# A minibinder against an actinomycete tRNA-binding domain

The residue that gives this site its character is an arginine. It sits in a surface loop of the target, two positions after a glutamate, so a binder here meets a positive and a negative charge almost side by side. Greasy patches and backbone edges lie around them.

The target is a tRNA-binding domain-containing protein from Actinomycetota, and the binder is a 65-residue minibinder. Every structure here is modelled, and every effect on binding is a computed judgement, drawn from how a structure prediction model scored the interface. Whether any of these designs binds in reality is unknown.

Target: MADPSSPAVHPDRHHLDAASRPFDPARLPPKDEVGAAGFFALDLRVGRVTDVEAFPEARDPAWKLTVDFGPHLGTLRTSAKVTNYPAEDLLGRQVVGAVNLGRKRIAGFVSEFLVLGGLEPDGTVRLLEVDGDLAPGSVVG

Starting binder: GTSDVYLALNKIVDNLKDKKDIGALLAPFLEYIKDMPEEEKEEAIEAFIDFVENYFFPDYWSILN

Predicted structure:
Amino acid sequence: MADPSSPAVHPDRHHLDAASRPFDPARLPPKDEVGAAGFFALDLRVGRVTDVEAFPEARDPAWKLTVDFGPHLGTLRTSAKVTNYPAEDLLGRQVVGAVNLGRKRIAGFVSEFLVLGGLEPDGTVRLLEVDGDLAPGSVVG
Amino acid sequence: GTSDVYLALNKIVDNLKDKKDIGALLAPFLEYIKDMPEEEKEEAIEAFIDFVENYFFPDYWSILN
């Protein structure tokens, strides 16, 4: 069941139009203020990619990622539109994930977290990473 | 399970003259499932609904991840 506190996608009801440059920072007004409590409600952790699997069922090119988030959170899975990275560049990589958003089913696959990245103006994902080698499950804040 | 249904839906969309025409999905989909056992049709219909929601009505999660 969708979490009603999840942000709604803005009004384009179709696939992202990369040519329109939807994430160009020169054209993105600030979001409404949500207060510090809104940010601190997110559980952001460092994890390490332990497996990368093809996702041909996805409408847009994506990988299935398996990520170790340490002994308390365990291993979680997600789909991510990061095929701009070959699988070998992802395997063993540290990533940042939001791990308390609930679950999302996409093309029959259930994602358990959202992997974070910077977005180029056309929506291409550039993964966040941490400086150094952190224990899986380390907090991001 | 339903992996083949999603692959078939991707092919149906790829063959549409107007890829934004949600109504044009129905007839090819019904043809695809016509000979399935009833239980498999139910699963395929659930996958069809999921596909339509994610493809035509994406939320923030489905757009970026």

## The starting interface

The arginine is Arg59 of the target and the glutamate is Glu57. Helix 1 of the binder covers both: Ser3 and Asn10 hydrogen-bond around Glu57, Tyr6 and Leu7 pack nearby, and Asp14 forms a salt bridge with Arg59. Helix 3 adds Tyr55, against the target's His15 and Arg59. The short C-terminal helix lays Trp61 over a patch that runs from the target's Leu101 to Leu114, and the terminal Asn65 reaches Thr78 and the backbone of Val115.

## Helix 1, the Arg59 loop and the C-terminal helix

The first round combines S3Y + Y55N + W61L, one edit in each of these three regions. The result is less likely to bind than the incumbent, by the model. Trp61 packs on six target residues besides Lys104, whereas Leu61 keeps only Leu101 and Lys104. Tyr3 still packs by Glu57 but loses Ser3's hydrogen bond, and Asn55 no longer touches His15. The smaller side chain at 61 probably covers less of the patch, though the round can't separate the three edits. The starting design stays the incumbent.

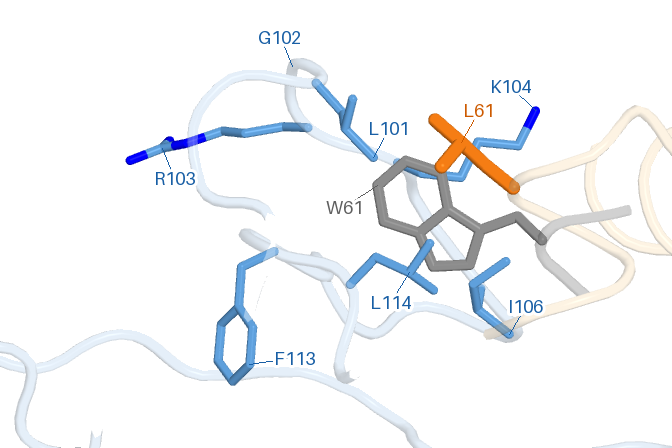
W61L, with the old side chain in gray, the new one in orange and the target's Leu101, Lys104, Phe113 and Leu114 among the residues in blue. In every panel, a dashed line is a polar contact in that particular model; a bond that most other predictions lack is treated as absent in the text.

Next comes Y55K + P58A + Y60M, on helix 3 and the segment after it. The model calls this much less likely to bind, and the incumbent stands. Tyr55 packs on the target's His15 and Arg59, Pro58 on Arg13 and His14, and Tyr60 makes only slight contact with Val9. The model can't place the new side chains reliably, so their contacts can't be read. One plausible factor is charge, since Lys55 puts a second positive group beside Arg59.

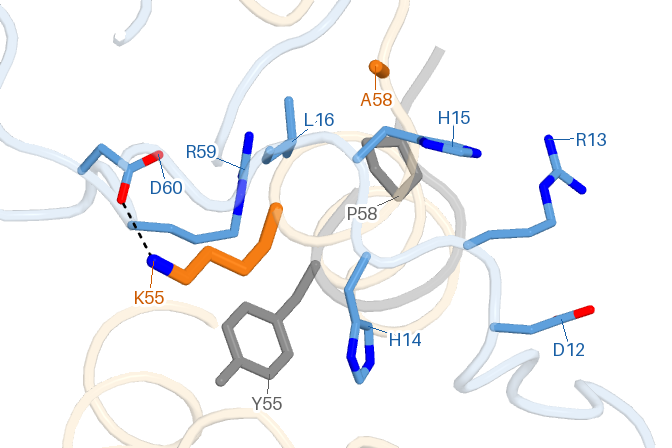
Y55K + P58A, drawn with the target's Arg13, His14, His15 and Arg59.

N65Q lengthens the binder's last side chain by one carbon and keeps its amide. By the model it is about as likely to bind, so the incumbent is kept. Gln65 loses the hydrogen bond to the target's Thr78 but still packs on Ala80 and Leu114 and still hydrogen-bonds to the backbone of Val115. Keeping the same polar group may be why so little changes.

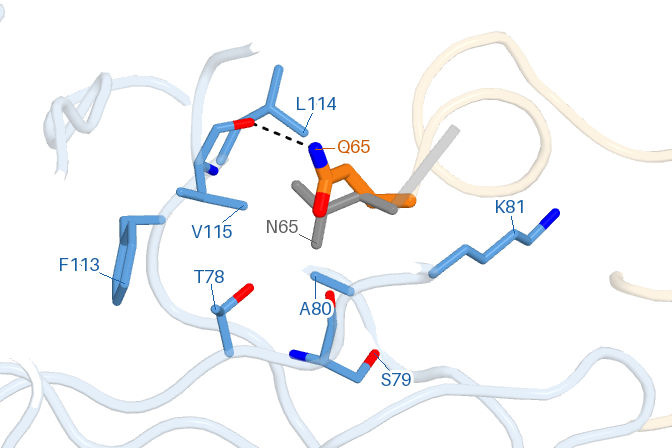
N65Q, drawn with the target's Thr78, Ala80, Leu114 and Val115.

Y55F + F57P returns to the end of helix 3 and the loop behind it. The pair is less likely to bind, in the model's estimate, and is not carried forward. In the incumbent, Tyr55 packs on His15 and Arg59 of the target, and Phe57 packs on Arg13. Neither replacement is placed with confidence. Proline lacks the broad aromatic ring that Phe57 offers Arg13, which may matter, but the loss can't be assigned to either edit.

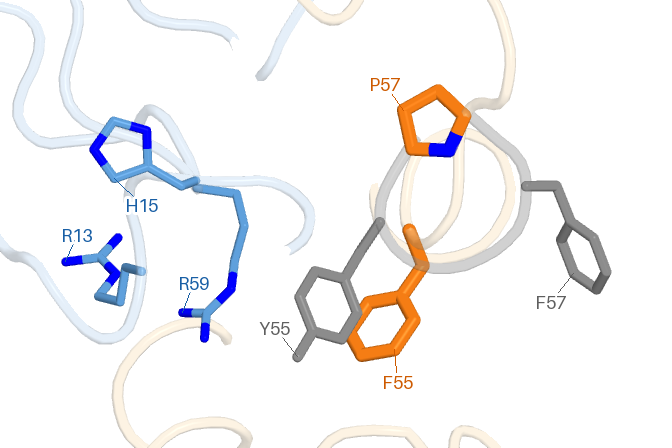
Y55F + F57P, drawn with the target's Arg13, His15 and Arg59.

L7A + K20M trims helix 1 and removes a charge from the loop after it. The model rates the design less likely to bind, and the incumbent holds. Leu7 packs on the target's Pro56 and Glu57, while Lys20 lies against His14. Both new side chains are poorly resolved in the prediction. Alanine offers much less greasy surface to Pro56, a likely but unproven contributor.

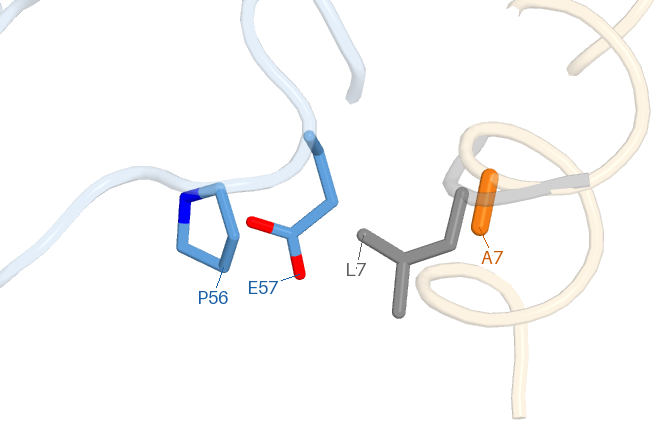
L7A, drawn with the target's Pro56 and Glu57.

## The Ala107–Gly108 loop and the strand beside it

Y6F + S62V makes one side chain on helix 1 and one on the C-terminal helix less polar. This design is more likely to bind, by the model, and becomes the incumbent. Phe6 gives up Tyr6's hydrogen bond to the backbone of the target's Gly108 but still packs on Glu57, Ala107 and Gly108. Val62 keeps its backbone hydrogen bond to Lys81 and adds packing on Ile106, a sensible match of greasy surfaces. Nearby, the binder's Asp50 now hydrogen-bonds to the backbone of Ala107 and Gly108. The two edits share the gain.

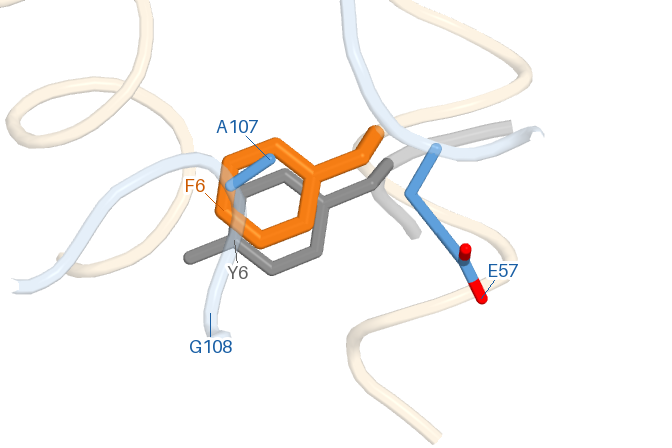
Y6F, drawn with the target's Glu57, Ala107 and Gly108.

N10M + N65V swaps two asparagines, one on helix 1 and one at the C-terminus, for greasy residues. The model finds the result much less likely to bind, and the incumbent is unchanged. The side chain of Asn10 hydrogen-bonds to the backbone of the target's Glu57, and that of Asn65 to Thr78 and the backbone of Ser79. Neither new side chain can make such bonds, which probably hurts, although their positions are uncertain and the edits arrive together.

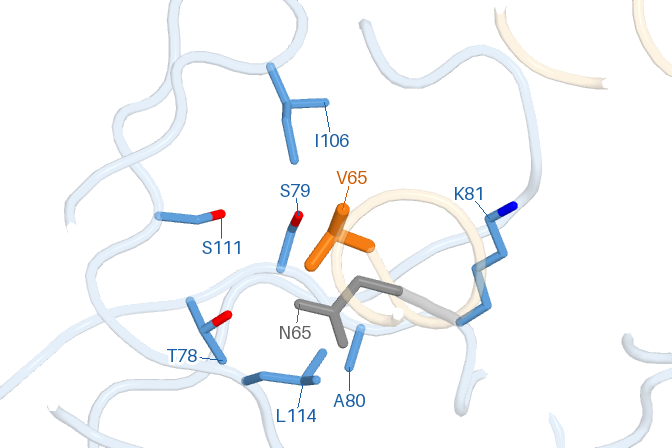
N65V, drawn with the target's Thr78, Ser79, Ala80 and Lys81.

S3K + N10Y changes two neighbors of Glu57 on helix 1. Again the design is much less likely to bind, by the model, and the incumbent remains. Ser3 hydrogen-bonds to the target's Glu57, and Asn10 bonds to that residue's backbone while packing on Arg59. A lysine near a glutamate looks reasonable on charge alone, so the result is not obvious from position 3. Tyrosine is far bulkier than asparagine and lacks its amide, a possible cause, but no confident placement supports it.

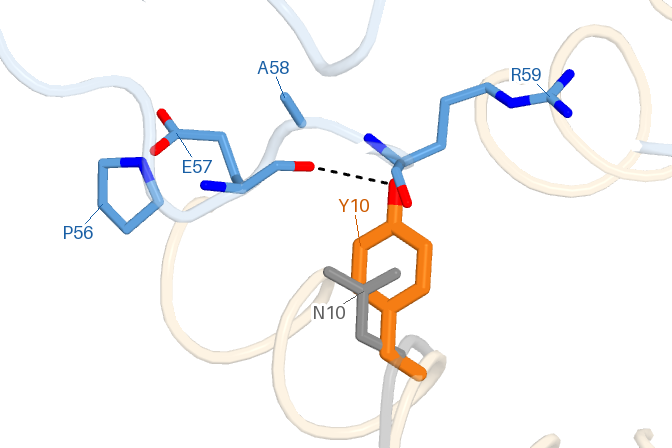
N10Y, drawn with the target's Pro56, Glu57, Ala58 and Arg59.

A8G removes a methyl group from helix 1. The model sees practically no difference in how likely the design is to bind, and the incumbent stays. Neither Ala8 nor Gly8 has a lasting contact with the target, which fits the flat result. Glycine generally makes a helix more flexible, but no cost shows here.

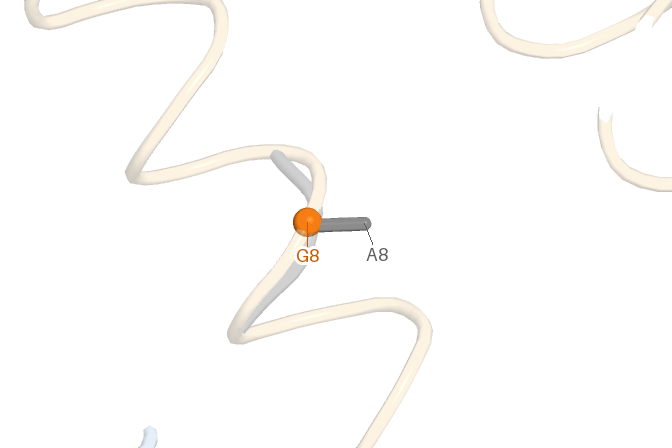
A8G, where no target residue is close enough to be drawn.

F6W + V62E revisits the two positions that face the Ala107 loop and Ile106. By the model, the design is much less likely to bind, and it is dropped. Phe6 packs on the target's Glu57, Ala107 and Gly108, and Val62 on Ile106. The replacements have no dependable pose. Tryptophan is larger than phenylalanine, and glutamate puts a charge where valine meets a greasy side chain; either could contribute.

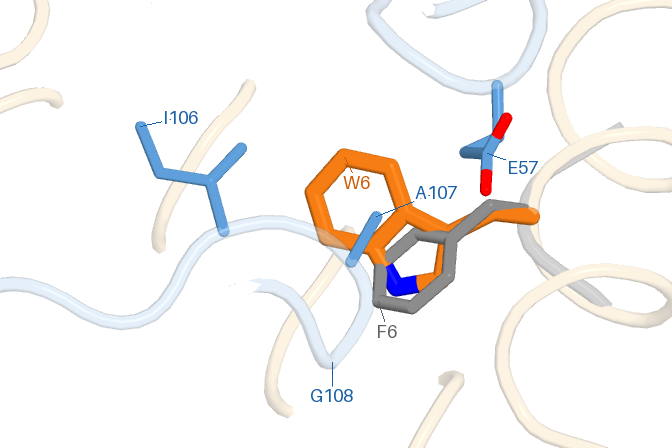
F6W, drawn with the target's Glu57, Ile106, Ala107 and Gly108.

## The Glu57 end of helix 1 and the Phe23 pocket

S3H + V13G edits both ends of the helix 1 contact. The new design is more likely to bind, according to the model, and takes over as the incumbent. His3 keeps the hydrogen bond to the target's Glu57 and packs on Pro56 as well, perhaps because its ring is larger than serine's side chain. Gly13, by contrast, leaves only a trace of Val13's packing on Arg59. The contacts favor His3 as the helpful half, but the edits are not tested apart.

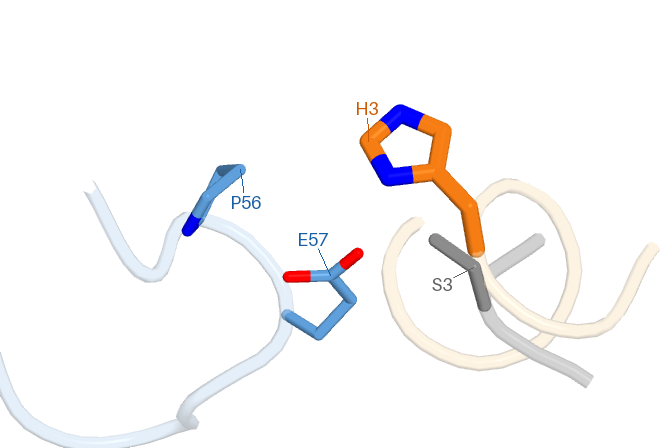
S3H, drawn with the target's Pro56 and Glu57.

D21N neutralizes an acid in the loop after helix 1. The likelihood of binding is essentially level, by the model, so the incumbent stays. Position 21 has no settled contact with the target before or after. Small shifts appear elsewhere: the binder's Asn10 gains a hydrogen bond to the backbone of Ala58, and Asp50 stops packing on Ile106.

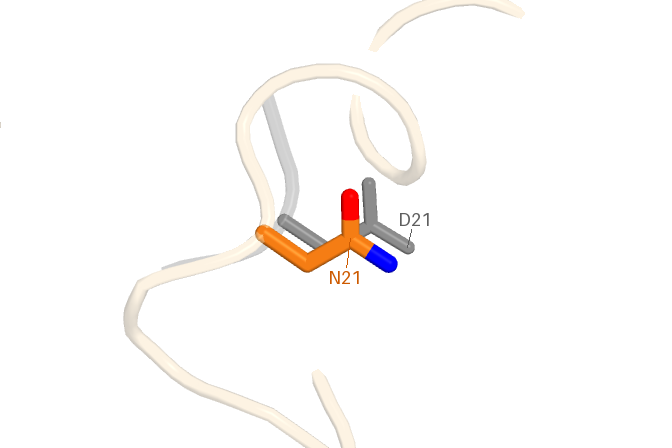
D21N, where no target residue is close enough to be drawn.

A8G + L64I pairs the helix 1 glycine with a branched side chain near the C-terminus. It is less likely to bind, by the model, and is not kept. Leu64 makes only light contact with the target's Phe23, Leu119 and Val125; Ile64 packs on Val125 and pairs its backbone with Lys81. Meanwhile Asn65 loses its packing on Ala80 and Leu114. That disturbed end may explain the drop, but the round doesn't isolate it.

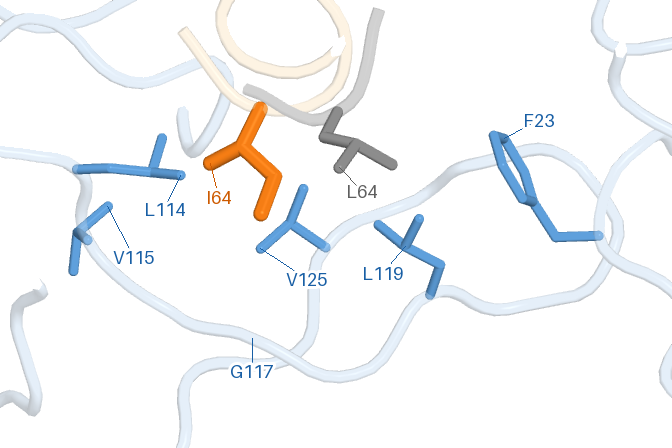
L64I, drawn with the target's Phe23, Leu114, Leu119 and Val125.

D21N + Y60E + L64I keeps the isoleucine and adds two edits at positions without steady target contacts. This version is more likely to bind, by the model, and becomes the incumbent. Here Ile64 packs on the target's Phe23 and Leu119, a greasy match that may help. Yet His3 loses Pro56 and Asp50 loses Ile106, so the contacts give only a partial account, and the three edits share the credit.

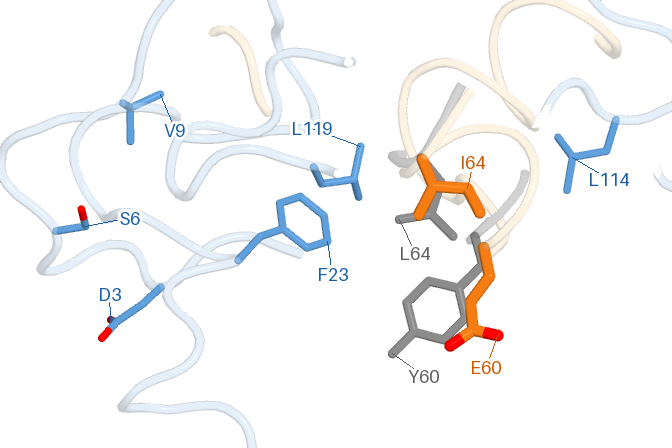
L64I + Y60E, drawn with the target's Val9, Phe23, Leu114 and Leu119.

## Arg59 again, and the anchors around it

F51Y adds a hydroxyl to an aromatic ring on helix 3. On its own, this edit makes the design more likely to bind, by the model, and the incumbent changes. Tyr51 packs on the target's Arg59 just as Phe51 does. The binder's Asn54 gains a hydrogen bond to Lys104, while Asp14 loses its salt bridge with Arg59. The contacts don't settle why this helps; a ring with a polar edge may simply suit a charged neighborhood.

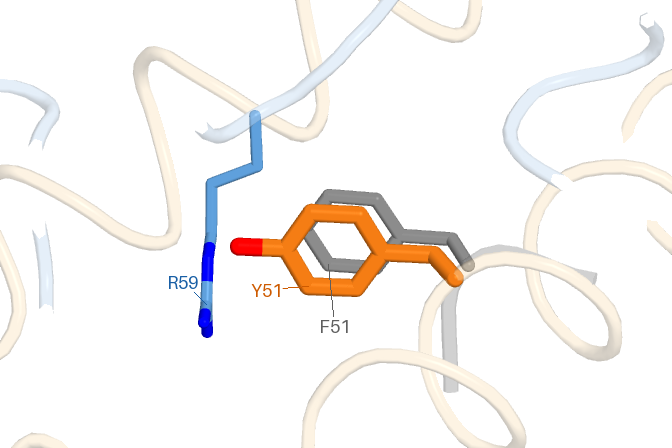
F51Y, drawn with the target's Arg59.

W61Y + I64L alters two side chains of the C-terminal helix. The design is much less likely to bind, by the model, and the incumbent stands. Tyr61 keeps the target's Lys104 and Leu114 but loses Leu101, Ser111 and Phe113. Leu64 trades Phe23 and Leu119 for Leu116 and Val125. The smaller ring at 61 probably covers less, though the shift at 64 may matter too.

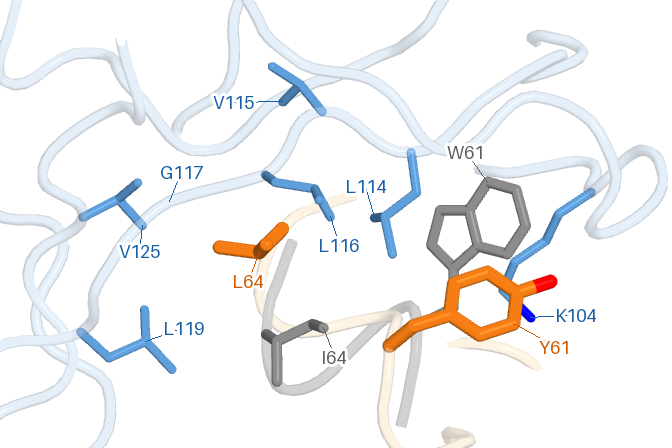
W61Y + I64L, drawn with the target's Lys104, Leu114, Leu119 and Val125.

N10S shortens a polar side chain on helix 1. This single edit leaves the design much less likely to bind, by the model, and the incumbent is retained. Asn10 hydrogen-bonds to the backbone of Glu57 and packs on Arg59; Ser10 loses that bond and only grazes the arginine. Serine is polar but shorter and has no amide, which is likely the problem.

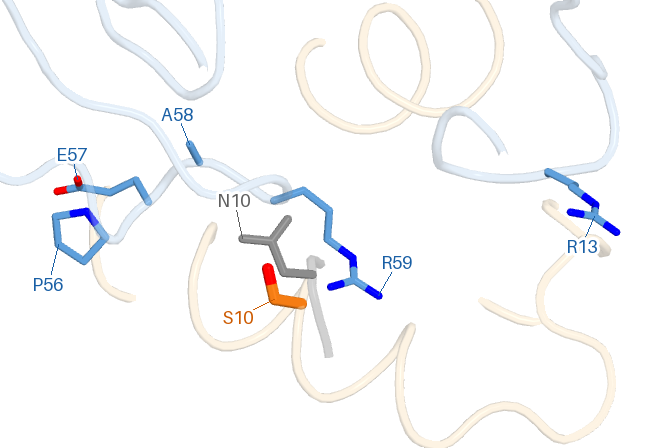
N10S, drawn with the target's Glu57, Ala58 and Arg59.

F6P + D50S changes both binder positions at the Ala107–Gly108 loop. The outcome is much less likely to bind, by the model, and the incumbent is untouched. Pro6 keeps Glu57 and Ala107 but loses Gly108. Ser50 loses Asp50's hydrogen bonds to the backbone of Ala107 and Gly108, and His3 lets go of Glu57. Proline tends to disrupt helices, which may add to the damage, but the edits are not separated.

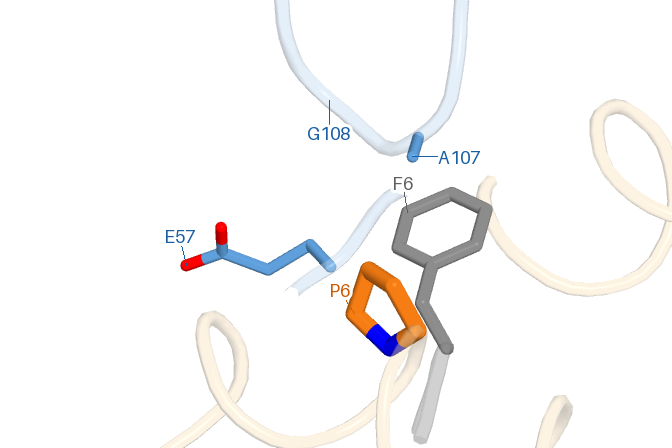
F6P, drawn with the target's Glu57, Ala107 and Gly108.

The best design overall is therefore the one that F51Y completes. It carries S3H + Y6F + V13G + D21N + F51Y + Y60E + S62V + L64I and is much more likely to bind than the starting design, by the model.

Final binder: GTHDVFLALNKIGDNLKDKKNIGALLAPFLEYIKDMPEEEKEEAIEAFIDYVENYFFPDEWVIIN

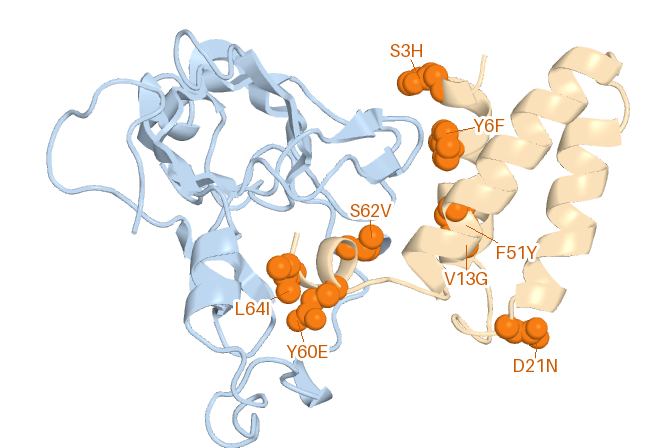
The whole final complex, with the target in pale blue, the binder in pale orange and the side chains that differ from the start as orange spheres.

## What this target wants from a binder

The clearest lesson is at position 10. The predictions favor asparagine, which bonds to the backbone of the target's Glu57 and packs on Arg59. Serine fails there alone, and methionine and tyrosine fail in company. Beside it, position 51 favors tyrosine over phenylalanine against Arg59, also as a single edit.

Other preferences are less certain because edits came together. Position 6 seems to want phenylalanine by the Ala107–Gly108 loop, since designs with tryptophan or proline there fare badly. Position 50 seems to want aspartate for that loop's backbone. Position 55 is best left as tyrosine, and 61 as tryptophan, whose broad surface covers the patch from Leu101 to Leu114. Histidine at 3, near Glu57, and valine at 62, against Ile106, both arrive in favorable pairs. Leucine at 7 suits Pro56. At 64, isoleucine appears in both a weaker and a stronger design, so its value seems to depend on reaching Phe23 and Leu119.

At the C-terminus, asparagine and glutamine are predicted to serve about equally, which points to keeping an amide at 65. Positions 8 and 21, away from the target, tolerate their single edits. What the predictions advise against is shrinking the large anchors, giving up the amide at 10, or placing a charge against Ile106 or a second positive group beside Arg59, though the two charge warnings rest on combined edits.